The surface this antibody Fv covered lay on a helix-turn-helix transcriptional regulator from Paenibacillus sp. RUD330. It took in an arginine-rich helix near the N-terminus, the turn and helix that followed, and part of the C-terminal region.

Target sequence: MTQVGQKLGERLTGERHRRGMDQHQFSDKLKISRAALSHYEKGRREPSLTLIASFADTLGVSCDYLLGRTSDPGNGGFRDE

Starting Fv: VH: QVQLVQSGAEVKKPGSSVKVSCKASGGRVRRYIISWVRQAPGQGLEWMGWITPSVDVTNYAQKFQGRVIITADESSNTAYMELNSLKSEDTAVYYCAKIRVRYDYSNPIIPTFELDIWGQGTMVTVSS VL: DIVLTQTPLSLPVSLGDQASISCRSSQSLVESDPNISLHWYLQKPGQSPKLLIYKISNRASGVPDRFSGSGSGTDFTLKISRVEAEDLGVYFCSQIGPFSPITFGAGTKLELK

The predicted pose of the binder on its target:
């Protein structure tokens, strides 16, 4: 497991949780299988660069955020008041 | 400051349907999770379901599954709750409420959900 | 579904009294789902419910420090150190998380003797 892969998995889990979705709902929105999502969230498998970009676009967050290079998710998605 | 303003009171006959609106101001409905909760006269609170408009995902309480439809319209900044096949026991005040998601982007493990802003309520009376 | 049992259902007080309201869950919230939080709401007569305490012990904005929340596992408590007239109404506990139905306690009516 890479440190980046673990951070990405944590960020995906967090984005799923804050949107109130289970893995079936989230994997459907990300256009991947639930099994693949489980592997990505646990850091057991790293998505391709194309998938990371697609996840960022779908969630309205930056790739830098997903990869753990910043704590700022960017301009999309939910806001914590 | 976010505010939720609901449609006016309704009197309905058994077997009919009601659709209650919940218009947001001071914020965008797509940025929230909007929940619906009802309260029969003199009774406690009962959760009906919620919608996450940004991803168009709904979650319904099992009791209401099949009778309730929760939707949101981004262009009008309004969420809706429709309850079908009304019975006298559906007489209640219906509230919309915004879920606040407390989320630490530096440590994004466990969000906290809470109902922080409530609409004023909509009385729906079901009588013959 | 997680059942929340509040006691008492009615709590008559004199102004200045200390008040204590209990909320007991049918199963441990943290063991059920660590994403579940326990909150307290106050509904004053003729008004919508308002958030009072979030995540067991944190006061919502504008809530006086005479209100405090505590608890863990299945047992949760709301305390008011000195009841004022504006505190009268019905108090609800609620459990809320991203993956399970929201449930509420039946409510505790805080009223004058």
């Amino acid at each position: 497991m890479t440190q980046v892969g673990q951070k990405l998995g944590e960020r995906l889990t967090g984005e799923r949780h804050r949107r109130g979705m289970d893995q079936h709902q989230f994997s459907d929105k990300l256009k991947i299988s639930r099994a693949a999502l489980s592997h990505y969230e646990k850091g057991r498998r790293e998505p391709s660069l194309t998938l990371i970009a697609s996840f960022a676009d779908t969630l309205g967050v930056s790739c830098d955020y997903l990869l753990g290079r910043t704590s700022d998710p960017g301009n999309g998605g939910f806001r914590d008041e | 400051q976010v505010q939720l303003v609901q449609s006016g009171a309704e009197v309905k006959k058994p077997g009919s349907s009601v659709k209650v609106s919940c218009k947001a101001s001071g914020g965008r409905v797509r940025r929230y999770i909007i929940s619906w909760v009802r309260q029969a006269p003199g009774q406690g609170l009962e959760w009906m379901g919620w919608i996450t408009p940004s991803v168009d995902v709904t979650n319904y309480a099992q009791k209401f599954q099949g009778r309730v439809i929760i939707t949101a319209d981004e262009s009008s900044n309004t969420a809706y709750m429709e309850l079908n096949s009304l019975k006298s026991e559906d007489t209640a005040v219906y509230y919309c409420a915004k879920i606040r998601v407390r989320y630490d982007y530096s440590n994004p493990i466990i969000p906290t959900f809470e109902l922080d802003i409530w609409g004023q309520g909509t009385m729906v009376t079901v009588s013959s | 579904d997680i059942v929340l049992t509040q006691t008492p259902l009615s709590l008559p007080v004199s102004l200045g009294d200390q008040a204590s309201i209990s909320c007991r869950s049918s199963q441990s919230l943290v063991e059920s789902d660590p994403n579940i939080s326990l909150h307290w709401y106050l509904q004053k007569p003729g008004q919508s419910p308002k958030l009072l305490i979030y995540k067991i012990s944190n006061r919502a904005s504008g809530v006086p420090d005479r209100f405090s929340g505590s608890g863990s596992g299945t047992d949760f408590t709301l305390k008011i150190s000195r009841v004022e007239a504006e505190d009268l109404g019905v108090y609800f506990c609620s459990q809320i998380g991203p993956f399970s139905p929201i449930t509420f306690g039946a409510g505790t009516k805080l009223e004058l003797k």

Every structure was modelled, and every gain or loss of binding was judged by computation rather than measured. HC and LC denote the Fv's heavy and light chains, each numbered sequentially. The starting design had no reliable predicted pose on the target.

## Variant 1: HC 98 and LC 99

With tyrosine in place of HC Lys98 and arginine in place of LC Phe99, predicted affinity fell below that of the start. These substitutions removed a positive charge from CDR-H3 and added one to CDR-L3. Neither design docked convincingly, so contacts could not explain the loss.

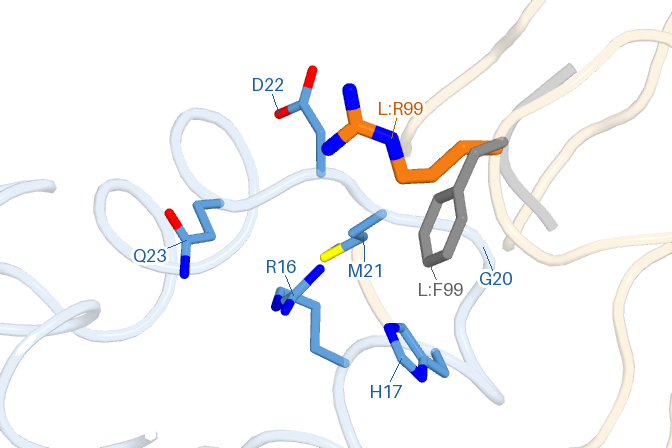
Arginine in place of LC Phe99 near target His17, Gly20 and Met21, with the old side chain gray, the new one orange and target residues blue. Here and below, any dashes link polar atoms that lie close in one sampled model; the text goes by what most predictions agree on, which may be fewer bonds.

## Variant 2: HC 31 and 105

The variant with phenylalanine in place of HC Arg31 and glycine in place of HC Tyr105 came out behind the start in predicted affinity. CDR-H1 lost a charge and CDR-H3 a ring, and the binding mode remained uncertain.

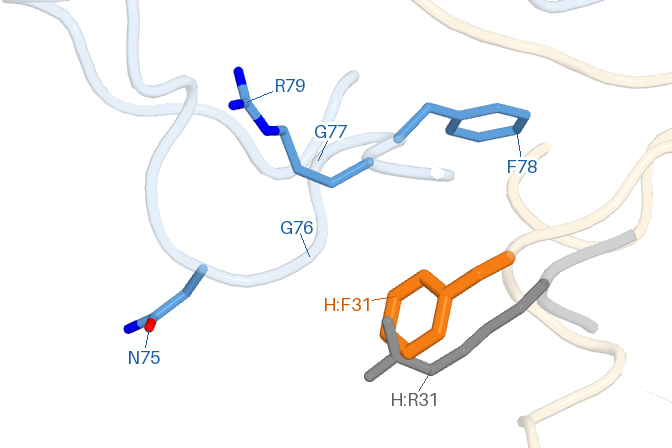
Phenylalanine in place of HC Arg31, with target Asn75 through Arg79.

## Variant 3: HC 101 and 102

When glutamate in place of HC Val101 was tried with asparagine in place of HC Arg102, the model put the pair behind the start. A more acidic CDR-H3 might seem suited to an arginine-rich helix, but no dependable pose emerged.

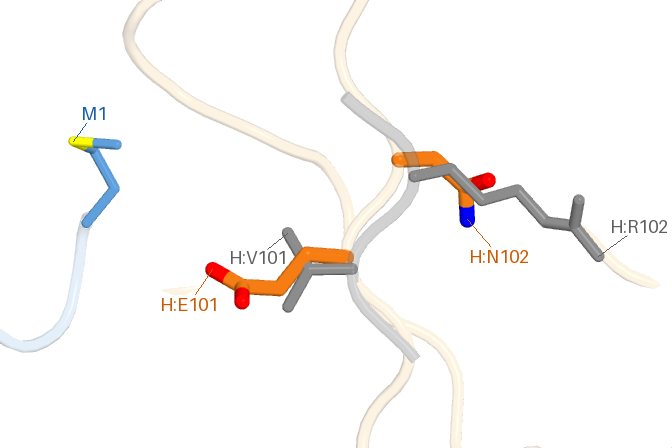
Glutamate and asparagine in place of HC Val101 and Arg102, with target Met1 and the old binder laid onto the new pose.

## Variant 4: HC 52 and 103

For tryptophan in place of HC Thr52 and asparagine in place of HC Tyr103, the computed effect on binding was unfavorable. CDR-H2 gained a ring and CDR-H3 lost one, again without an interpretable interface. The start remained the best design so far.

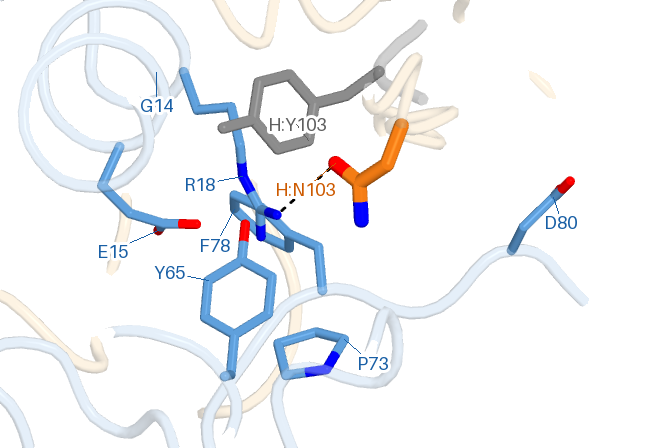
Asparagine in place of HC Tyr103, near target Arg18, Tyr65 and Pro73.

## Variant 5: HC 52 and 113

Once the binder carried asparagine in place of HC Thr52 and tryptophan in place of HC Phe113, its predicted affinity rose sharply, and a credible pose appeared. HC Asn52 hydrogen-bonded to the backbone of target Arg19, while HC Trp113 lay against target Gly20. Glycine leaves the main chain exposed, which plausibly suited a broad, flat indole. Either substitution could have driven the gain, and both were carried forward.

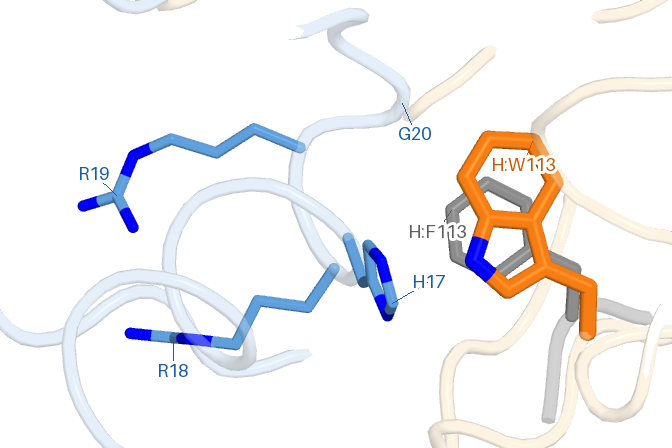
Tryptophan in place of HC Phe113, with target His17 through Gly20.

## Variant 6: HC 52 and 105

Serine in place of HC Asn52, with proline in place of HC Tyr105, appeared in the model to compromise binding badly. Serine only grazed target Arg19 and Phe78, perhaps too short to keep the backbone hydrogen bond. The tyrosine had packed against target Arg18, Tyr65, Pro73 and Arg79, hydrogen-bonding to Arg18 and the Phe78 backbone, whereas proline held no lasting contact. Either loss could have mattered.

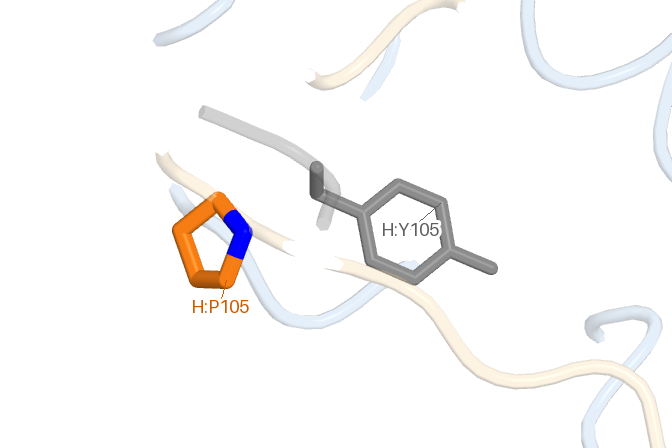
Proline in place of HC Tyr105, with the old binder laid onto the new pose and no target residue near enough to draw.

## Variant 7: HC 32 and 99

With phenylalanine in place of both HC Tyr32 and HC Ile99, predicted affinity dropped steeply and the pose became unreliable. The original residues, in CDR-H1 and CDR-H3, had only brushed target Asp80, so their contacts hardly accounted for a loss this large.

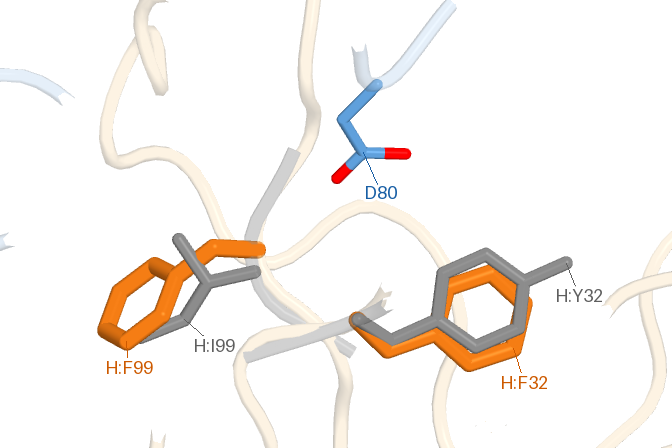
Phenylalanine in place of HC Tyr32 and Ile99 near target Asp80, with the variant laid onto the earlier pose.

## Variant 8: HC 105 and LC 99

The variant with glycine in place of HC Tyr105 and tryptophan in place of LC Phe99 came out far behind the best design so far in predicted affinity. It no longer docked with confidence. Glycine removed the tyrosine ring and may have loosened CDR-H3, while tryptophan added bulk where phenylalanine had rested on target His17, Gly20 and Met21.

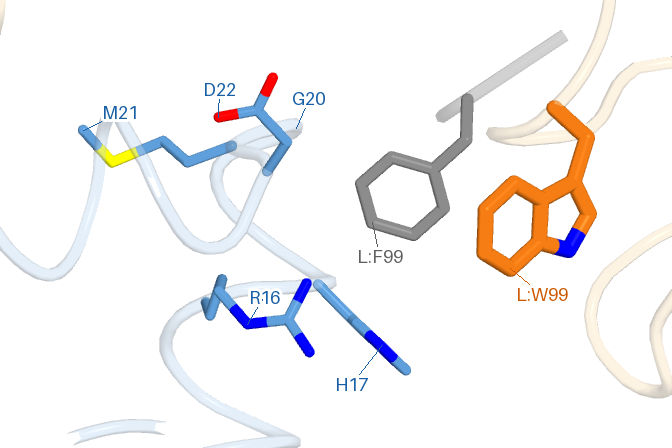
Tryptophan in place of LC Phe99 near target His17, Gly20 and Met21, with the variant laid onto the earlier pose.

## Variant 9: HC 105 and 116

When proline in place of HC Tyr105 was paired with asparagine in place of HC Asp116, the model put the variant far ahead, and both were kept. Proline merely grazed target Ser71, and HC 116 had no stable target contact before or after. However, HC Tyr103 now packed against target Arg79 and hydrogen-bonded to the Ser71 backbone, and the HC Pro108 backbone bonded to target Arg18.

I inferred that CDR-H3 had settled differently. Since variant 6 shared this proline, its loss may have come from HC Ser52, although HC Asn116 could also have made the difference here.

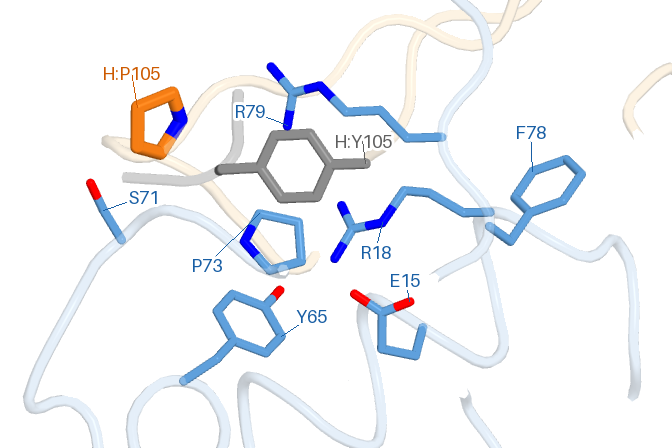
Proline in place of HC Tyr105, near target Arg18, Ser71, Pro73 and Arg79.

## Variant 10: HC 33 and 108

For valine in place of HC Ile33 and glycine in place of HC Pro108, the computed effect was strongly unfavorable, and the pose became doubtful. Valine shortened a side chain that had packed against target Phe78. Glycine could still offer a backbone hydrogen bond to target Arg18, but perhaps lacked the rigidity to hold it in position.

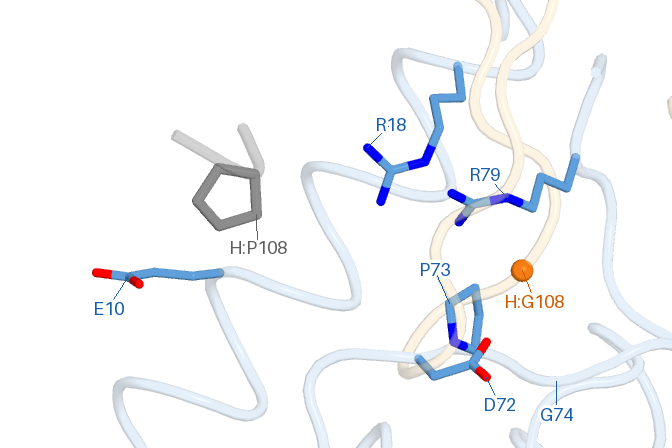
Glycine in place of HC Pro108 near target Arg18 and Pro73, with the variant laid onto the earlier pose.

## Variant 11: HC 52 and 100

Once the binder carried glutamine in place of HC Asn52 and lysine in place of HC Arg100, its predicted affinity fell sharply, leaving no trustworthy pose. Both substitutions were conservative. Still, the longer amide may have been misplaced for the target Arg19 backbone, and lysine lacked the flat guanidinium of the arginine that had lain against target Asp80.

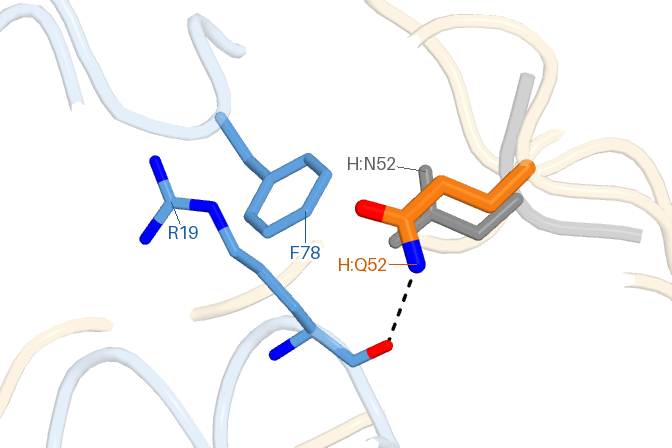
Glutamine in place of HC Asn52, with target Arg19 and Phe78.

## Variant 12: HC 110 and 114

Tyrosine in place of HC Ile110, with aspartate in place of HC Glu114, appeared in the model to improve binding. Isoleucine had made no steady contact, but tyrosine reached target His17, whose imidazole is a natural partner for an aromatic ring. Neither acid at HC 114 engaged the target. The tyrosine was therefore the likelier contributor, though never tested alone, and this became the best design so far.

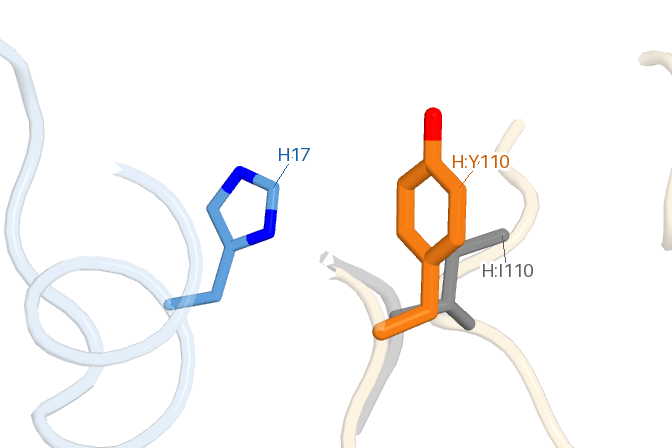
Tyrosine in place of HC Ile110, with target His17.

## Variant 13: HC 105 and LC 99

With leucine in place of HC Pro105 and tyrosine in place of LC Phe99, predicted affinity decreased. Leucine packed against target Ser71, which proline had only grazed. Tyrosine kept the contacts with target His17, Gly20 and Met21 and added a hydrogen bond to the Met21 backbone. These gains did not explain the decline; losing proline's restraint on the loop, or burying a hydroxyl, may have outweighed them.

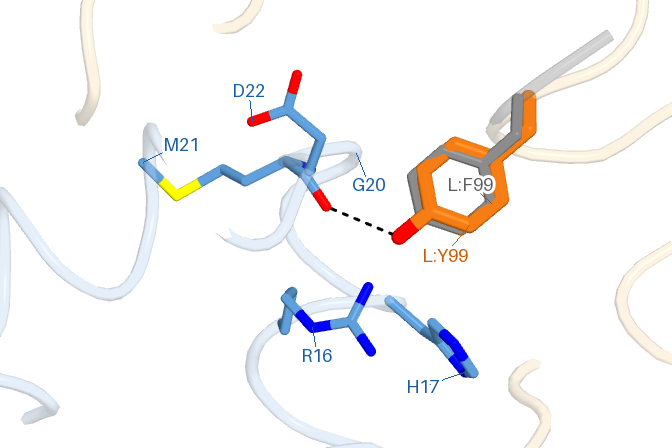
Tyrosine in place of LC Phe99, near target His17, Gly20 and Met21.

## Variant 14: HC 101 and 105

The variant with asparagine in place of HC Val101 and leucine in place of HC Pro105 came out far behind in predicted affinity. Asparagine still packed against target Arg18 and Phe78 and bonded to the Arg18 backbone, but valine's main-chain hydrogen bond with target Asp80 was gone.

Leucine again reached target Ser71, while the bonds from HC Tyr103 to target Ser71 and from HC Pro108 to target Arg18 disappeared. HC Arg31 also came close to the like-charged target Arg79. Together these changes suggested a displaced CDR-H3.

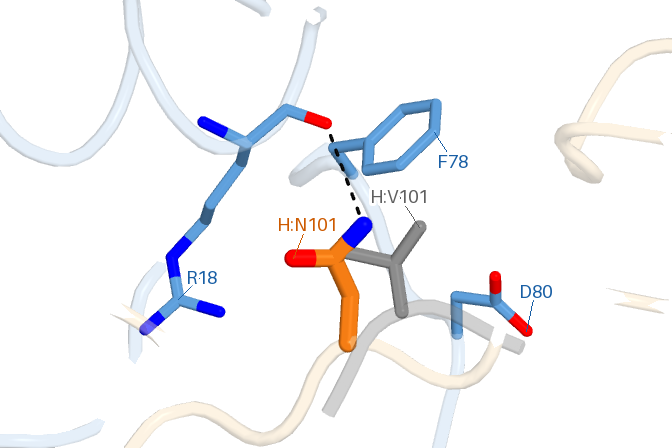
Asparagine in place of HC Val101, with target Arg18, Phe78 and Asp80.

## Variant 15: HC 33 and 113

When leucine in place of HC Ile33 was combined with serine in place of HC Trp113, the model put the variant far behind. Leucine retained the contact with target Phe78, but serine lost the one with target Gly20, making the missing indole my main suspect. HC Val101 and Tyr103 also lost their backbone hydrogen bonds to the target, and a new salt bridge from HC Arg100 to target Asp80 did not compensate.

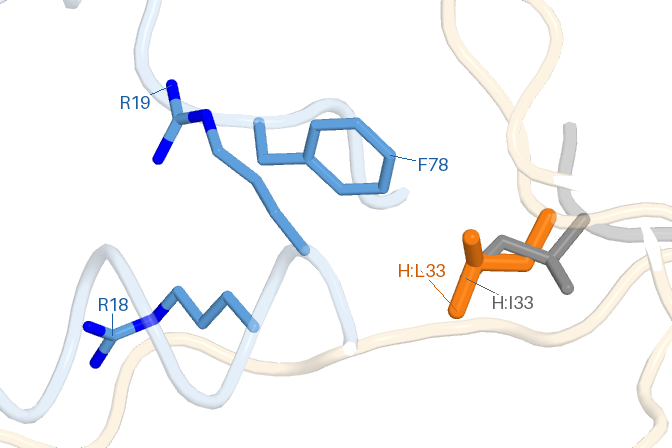
Leucine in place of HC Ile33, with target Arg18, Arg19 and Phe78.

## Variant 16: HC 55 and 103

For leucine in place of both HC Val55 and HC Tyr103, the computed effect was strongly unfavorable. In CDR-H2, HC Leu55 kept target Met21 and Lys29 and added Arg19. HC Leu103, however, only skimmed target Glu15 and Tyr65, where tyrosine had packed against target Arg18, Pro73 and Arg79 and bonded to the Ser71 backbone. Leucine had neither a ring to lay against arginine nor a hydroxyl, which probably contributed to the loss.

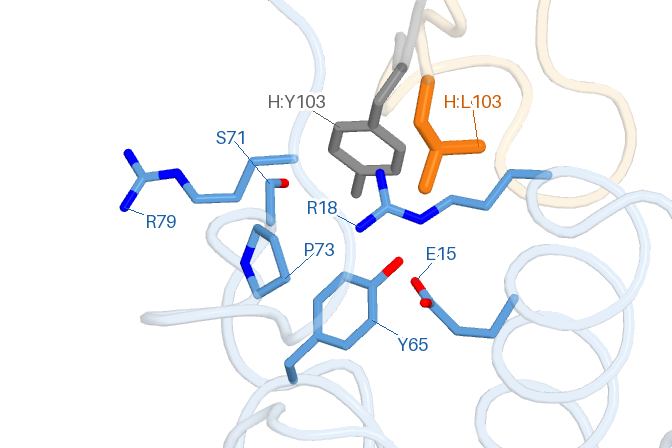
Leucine in place of HC Tyr103, near target Arg18, Ser71, Pro73 and Arg79.

## Variant 17: HC 109 and LC 99

Once the binder carried tyrosine in place of HC Ile109 and tryptophan in place of LC Phe99, its predicted affinity fell steeply. Tyrosine preserved isoleucine's packing against target Glu10 and Thr13 and its backbone bond to His17. Tryptophan kept phenylalanine's contacts and added target Asp22. Yet HC Tyr110 came away from target His17, suggesting that the larger side chains crowded this region.

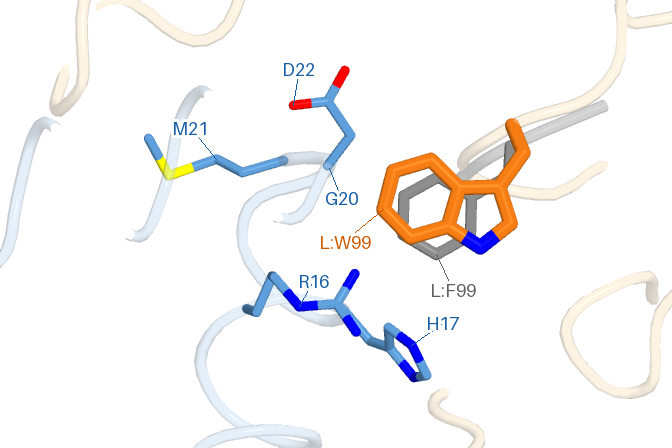
Tryptophan in place of LC Phe99, near target His17, Gly20, Met21 and Asp22.

## What this target wanted from a binder

Variant 12 was the best design overall, with a confidently modelled interface and predicted binding far above the start. It carried HC Asn52, Pro105, Tyr110, Trp113, Asp114 and Asn116, and an unchanged LC.

Final Fv: VH: QVQLVQSGAEVKKPGSSVKVSCKASGGRVRRYIISWVRQAPGQGLEWMGWINPSVDVTNYAQKFQGRVIITADESSNTAYMELNSLKSEDTAVYYCAKIRVRYDPSNPIYPTWDLNIWGQGTMVTVSS VL: DIVLTQTPLSLPVSLGDQASISCRSSQSLVESDPNISLHWYLQKPGQSPKLLIYKISNRASGVPDRFSGSGSGTDFTLKISRVEAEDLGVYFCSQIGPFSPITFGAGTKLELK

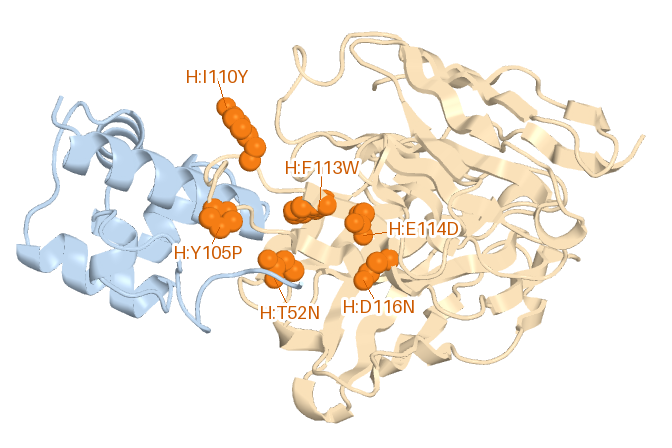
The final complex, with the target pale blue, the binder pale orange and side chains that differ from the start as orange spheres.

The predictions favored aromatic rings around target His17, Gly20 and Met21, supplied by HC Trp50, Tyr110 and Trp113 and LC Phe99, with LC Asn35 hydrogen-bonding to the histidine. They also favored a short amide at HC 52 for the target Arg19 backbone, and tyrosine at HC 103 against target Arg18, Pro73 and Arg79.

Compact hydrophobic side chains did the rest of the packing: HC Ile33 and Val101 on target Phe78, HC Val55 and Val57 on target Met21, and HC Ile109 on target Glu10 and Thr13. Target Asp80 was held by a salt bridge from HC Lys98, packing from HC Arg100 and the HC Val101 backbone. Prolines at HC 105 and 108 may have helped shape CDR-H3.

Because substitutions always came in pairs, advice on any single position remained an inference. With that caveat, the predictions favored keeping glycine out of HC 105 and 108, keeping the rings at HC 103 and 113, and avoiding a resized side chain at HC 52 or extra bulk at LC 99. Added contacts were not enough on their own, particularly when CDR-H3 lost its backbone hydrogen bonds to the target.